Q: What is the target?

A: It is a Microvirga protein containing a transcription elongation factor GreA/GreB C-terminal domain. The site is mostly helical, mixing hydrophobic side chains with polar and charged ones.

Q: Here is the target sequence: MIKQESLPPVTISTSDYDRLAFLASFGLNSQQDRPAAAMLANELIRATIVTPRAIPSSVATMHSRLEFRDDVTWDVRRATLVYPDEDDGEGDSVSVLSPEGAALIGLREGQSITWRTPKGWRSLTLLRVLYQPHGRFVEPWRELS

And here is the starting 74-residue minibinder: QADLKVREETRIESDDVATTTRTVEFNGLSMTPRYTLRREDGEWKIRFDEWRFSKELTPEQIKEFLRALLAQAQ

How should I read each step?

A: The structures and the changes in binding are all computed, not measured. Each step is compared with the parent sequence, meaning the best design so far.

Q: If we introduce Arg22→Gln and Pro33→Val into the binder, should we expect it to improve?

A: Yes, a large improvement is expected. On strand 2, Arg22 touches target Phe26 and hydrogen-bonds to the backbone of target Ser25, whereas Gln22 rests against target Asn29. On strand 3, Pro33 meets target Phe22, while Val33 has no steady contact in this model. Binder Met31 now reaches that ring, and binder Val6 reaches target Asn29. Valine may suit a strand better than proline, but neither mutation can be credited alone. Both carry forward.

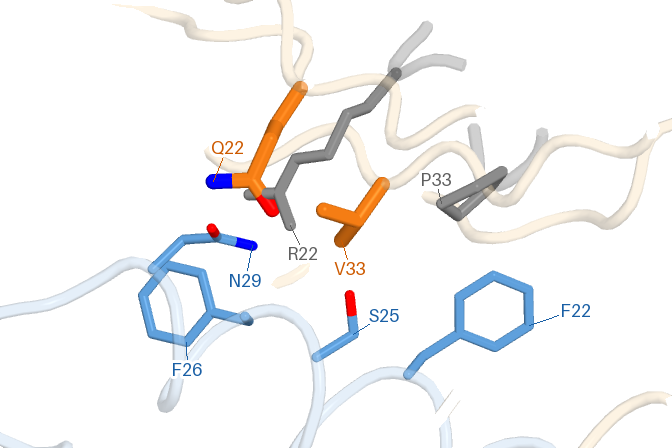
Arg22→Gln and Pro33→Val, with old side chains gray, new ones orange, and target Phe22, Ser25, Phe26 and Asn29 blue. Each close-up shows one of several predicted models, with close polar atoms joined by dashes; the discussion ignores those that don't recur across predictions.

Q: By your best estimate, do Glu43→Arg and Phe48→Leu together strengthen, weaken or preserve binding?

A: They weaken it greatly, by this estimate. Both are on strand 4, where position 43 has no steady target contact either way. Binder Phe48 lies against target Leu23, Phe26, Pro84 and Asp85. Leucine keeps the first three and adds target Phe22, but loses Asp85, including a backbone hydrogen bond. The ring may fill this patch better, though the two mutations are not separated. Neither is kept.

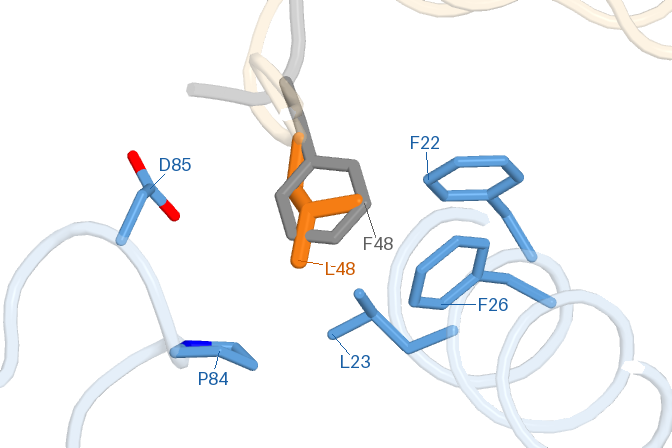
Phe48→Leu with target Phe22, Leu23, Phe26, Pro84 and Asp85.

Q: Pick the word for the Trp51→Met variant's predicted binding: stronger or weaker?

A: Stronger, in the prediction. On strand 4, Trp51 contacts target Arg19 and Phe22. Methionine keeps both and also reaches target Leu23, perhaps because a flexible hydrophobic chain fits where a rigid double ring cannot. Binder Gln22 also gains a hydrogen bond to target Asn29. Met51 joins Gln22 and Val33 in the parent sequence.

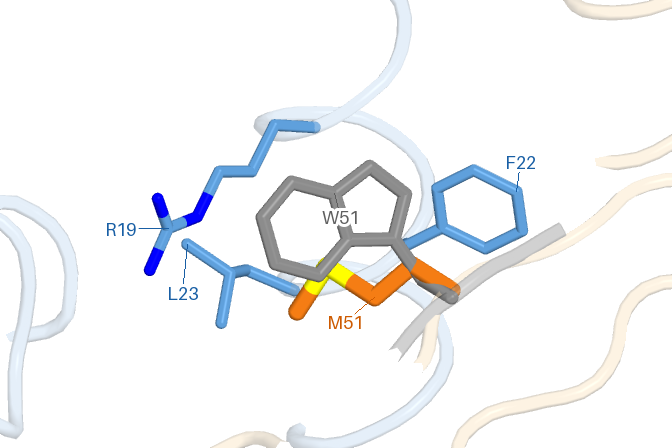
Trp51→Met with target Arg19, Phe22 and Leu23.

Q: How does a variant with Val33→Gly and Glu43→Arg compare with the parent sequence in affinity?

A: It is predicted to fall far short. In the current parent sequence, Val33 does sit against target Phe22, which glycine only grazes. Position 43 still has no steady contact, and binder Gln22 loses target Asn29. Glycine plausibly removes hydrophobic surface and loosens the strand, but Arg43 appears in both declining pairs and may share the blame. The pair is dropped.

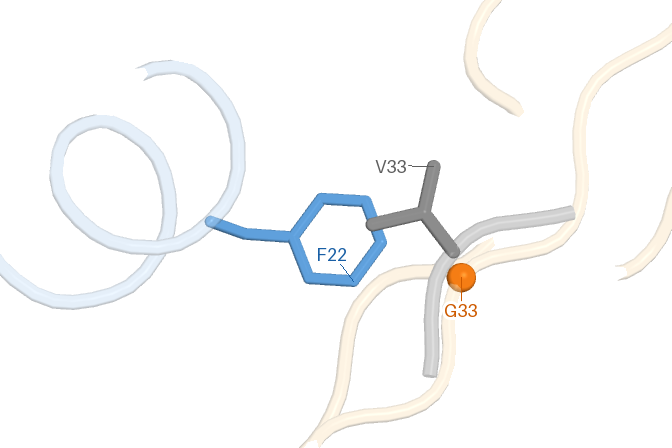
Val33→Gly with target Phe22.

Q: If Tyr35→Phe is made, would you call the result a stronger or weaker binder?

A: Much weaker, as modelled, so tyrosine stays. Either ring on strand 3 leans on target Phe26. The chemical difference is just a hydroxyl group, and the contacts do not explain the decline.

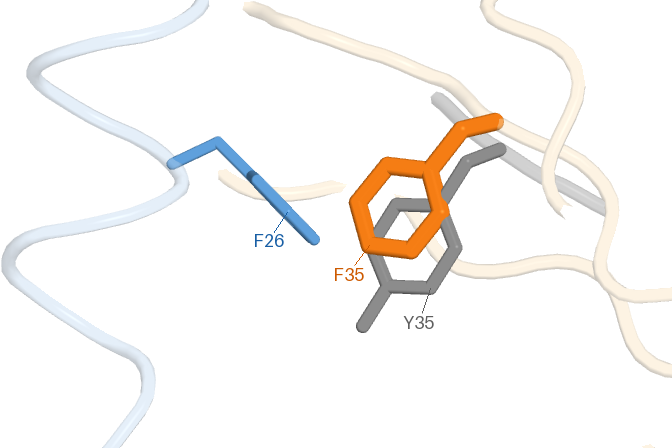
Tyr35→Phe with target Phe26.

Q: Should we expect improvement from Tyr35→Phe combined with Leu57→Pro?

A: No, expect no meaningful change. Phe35 still meets target Phe26, and binder position 57, in a loop, has no lasting target contact before or after. Since Phe35 alone fares badly, proline may compensate, perhaps by stiffening the loop. The parent sequence stays as it is.

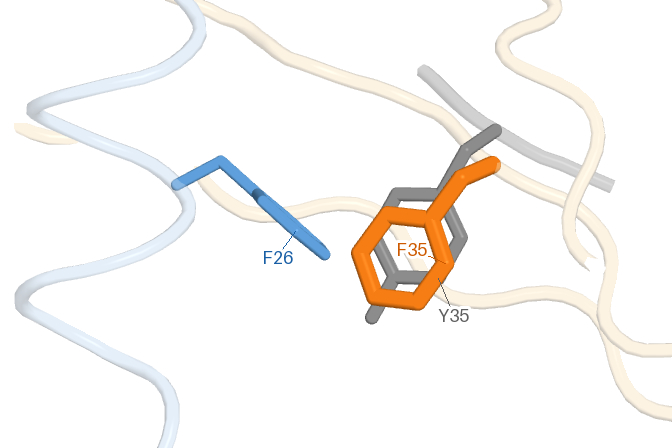
Tyr35→Phe, from the pair with Leu57→Pro, beside target Phe26.

Q: What is your estimate for Ile46→Pro: does it strengthen, weaken or preserve binding?

A: It weakens it sharply, by this estimate. Ile46 on strand 4 spans target Phe26 and Asp85, while proline retains only Phe26. Binder Gln22 loses target Asn29 and binder Met51 loses target Leu23, although binder Phe48 gains a backbone hydrogen bond to target Arg19. Proline lacks a backbone NH and may distort the strand. Isoleucine remains.

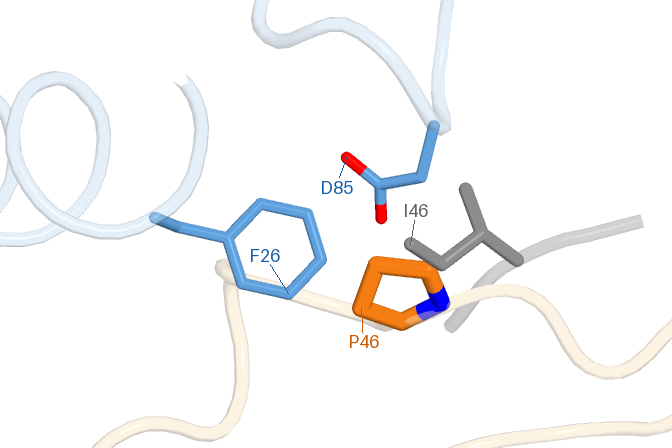
Ile46→Pro with target Phe26 and Asp85.

Q: Stronger or weaker: which describes Phe53→Leu?

A: Weaker, according to the prediction. Phe53 on strand 4 touches target Asp18 and Phe22, but leucine reaches only Phe22. The broader ring seems to cover this stretch of helix better, and it is retained.

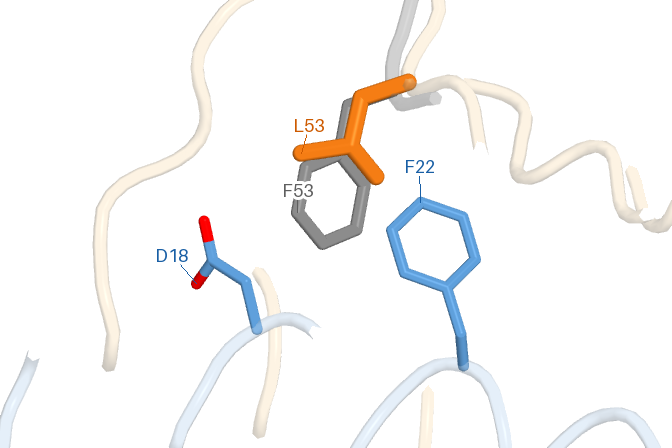
Phe53→Leu with target Asp18 and Phe22.

Q: How does the affinity of Tyr35→Ile compare with that of the parent sequence?

A: Its computed affinity falls short, so it is not kept. Isoleucine, like tyrosine, contacts target Phe26, leaving no obvious explanation. With phenylalanine alone also declining, hydrophobicity or a ring seems insufficient here, and tyrosine's hydroxyl may matter.

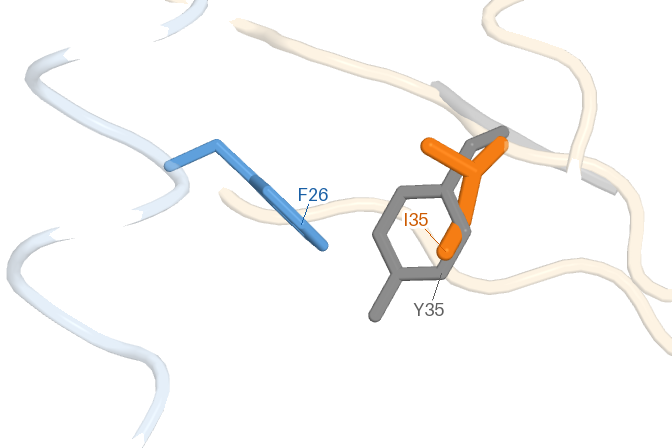
Tyr35→Ile with target Phe26.

Q: Would you call the Met31→Phe variant a stronger or weaker binder?

A: Far weaker, as predicted. Met31 on strand 3 rests on target Phe22, whereas phenylalanine finds no steady partner. Binder Tyr35 switches from target Phe26 to Phe22, and binder Gln22 loses target Asn29, though binder Phe48 gains contacts. The rigid ring may not fit methionine's space, unsettling its neighbours. Met31 stays.

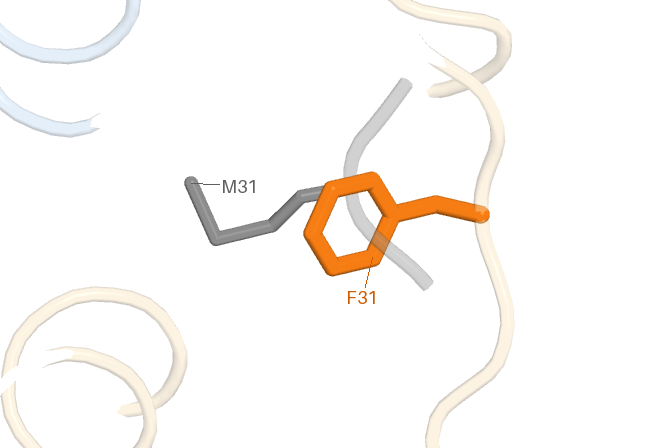
Met31→Phe, with the old binder overlaid on the new placement and no target residue near enough to draw.

Q: If we introduce Val6→Leu, should the binder improve?

A: No, expect a large decline. This strand 1 position now only brushes target Asn29, with either side chain. The losses lie elsewhere: binder Gln22 parts from target Asn29, and binder Met31 from target Phe22. The larger leucine may disturb the sheet's fit indirectly, and it is not adopted.

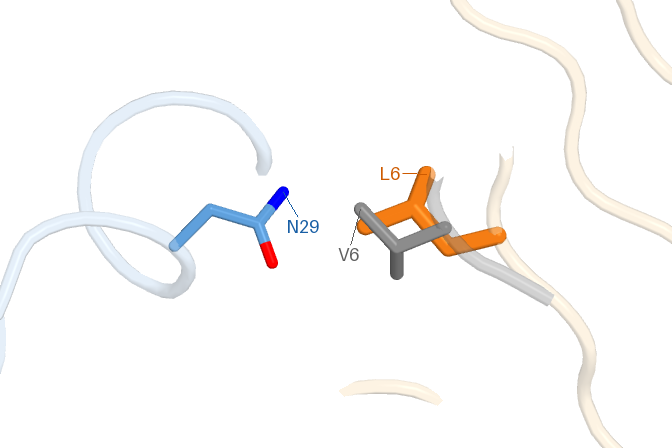
Val6→Leu with target Asn29.

Q: Would you estimate that Thr32→Leu with Leu69→Asn strengthens, weakens or preserves binding?

A: The estimate is much weaker binding. On strand 3, position 32 loses its faint touch on target Phe22. On the binder's helix, Asn69 swaps leucine's packing against target Ser25 for a hydrogen bond. The whole binder shifts, bringing its own Phe26 against target Phe22, Phe26 and Asn29, while its Gln22 and Val33 lose their partners. Either mutation could be responsible, and both are discarded.

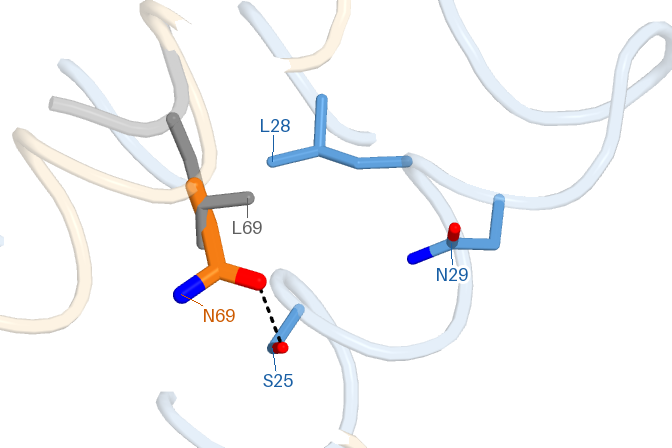
Leu69→Asn with target Ser25, Leu28 and Asn29.

Q: Which word fits binding after Arg67→Thr, stronger or weaker?

A: Weaker, by a wide predicted margin. Arg67 on the binder's helix lies against target Ile45, which threonine scarcely reaches. Binder Gln22 also loses its packing against target Asn29. Arginine's long carbon chain probably supplies hydrophobic contact, while threonine is short and less suited to helices. Arginine stays.

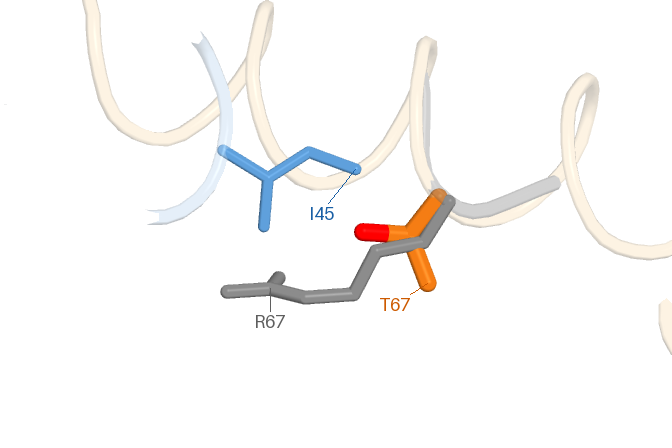
Arg67→Thr with target Ile45.

Q: How does Arg67→Gln compare with the parent sequence in affinity?

A: It matches it closely in the prediction. Glutamine preserves the contact with target Ile45, suggesting that reach and helix compatibility matter more here than positive charge. With no clear gain, the parent sequence keeps Arg67.

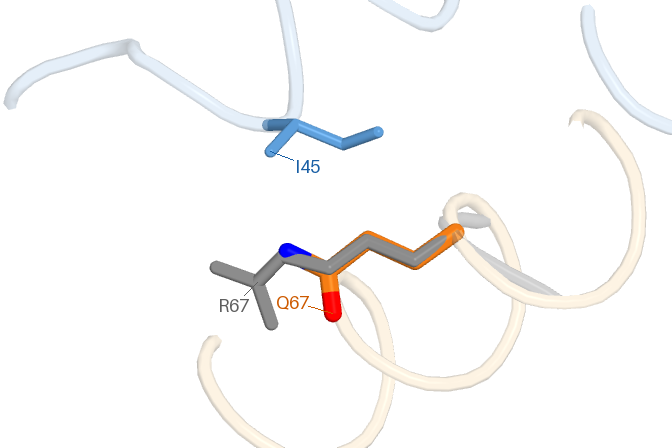
Arg67→Gln with target Ile45.

Q: If Glu8→Ile and Tyr35→Phe are made together, is the result a stronger or weaker binder?

A: Much weaker, as computed. Position 8 on strand 1 makes no steady target contact either way, and Phe35 still touches target Phe26. Binder Gln22 loses its hydrogen bond to target Asn29, although binder Phe48 and Leu69 gain interactions with target Asp85 and Leu28, respectively. The outcome resembles Tyr35→Phe alone, so Ile8 offers no evident rescue. Neither carries forward.

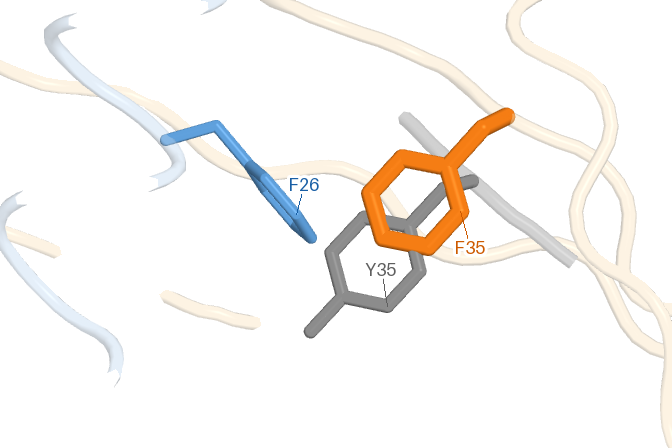
Tyr35→Phe, from the pair with Glu8→Ile, beside target Phe26.

Q: Should we expect Leu69→Glu to improve the binder?

A: No, expect a steep decline. Glutamate keeps leucine's contact with target Ser25 and adds a hydrogen bond to it. Despite some other new contacts, binder Gln22 loses target Asn29, binder Met51 loses target Leu23, and binder Asp49 approaches the likewise negative target Asp85. As with asparagine, a bond to Ser25 seems poor compensation for losing a hydrophobic side chain. Leucine is retained.

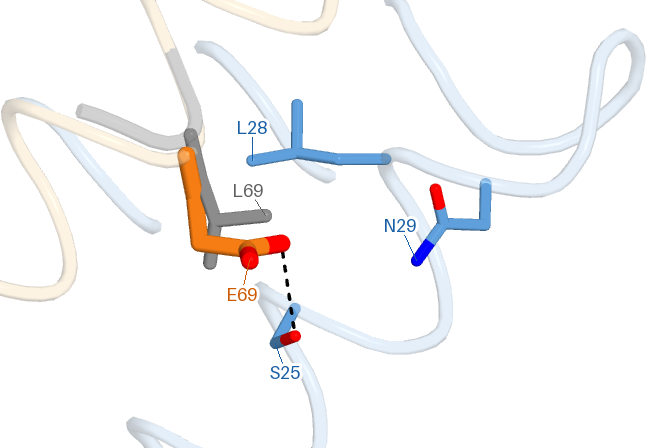
Leu69→Glu with target Ser25, Leu28 and Asn29.

Q: Which design comes out best overall?

A: The one carrying Arg22→Gln, Pro33→Val and Trp51→Met. It is predicted to bind far better than the start, and its interface is modelled with confidence.

Its sequence is: QADLKVREETRIESDDVATTTQTVEFNGLSMTVRYTLRREDGEWKIRFDEMRFSKELTPEQIKEFLRALLAQAQ

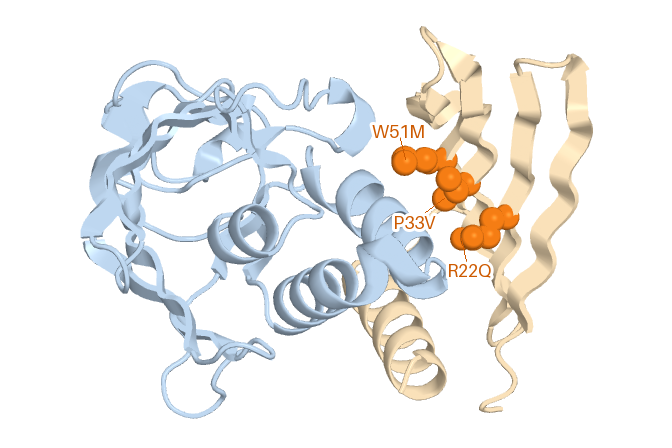
The final complex, with the target pale blue, the binder pale orange and side chains that differ from the start as orange spheres.

Q: What does this target want from a binder?

A: The predictions favor a sheet that covers target Phe22, Leu23 and Phe26 with well-fitted hydrophobic side chains. On the binder, that means flexible methionines at 31 and 51, branched Val33 and Ile46, tyrosine at 35, and phenylalanines at 48 and 53, with Gln22 hydrogen-bonding to target Asn29. The evidence for positions 22, 33 and 48 comes from paired mutations.

On the binder's helix, they favor leucine at 69 and a long side chain, arginine or glutamine, at 67. Binder Pro59, Ile62, Leu66 and Leu70 add packing, and Lys63 hydrogen-bonds to the backbone of target Ile45 and Ala47, though no step varies these.

The predictions disfavor proline or glycine in the contacting strands, extra bulk at binder positions 6 and 31, smaller replacements for the aromatic rings, and polar residues at 69, even when they add a hydrogen bond.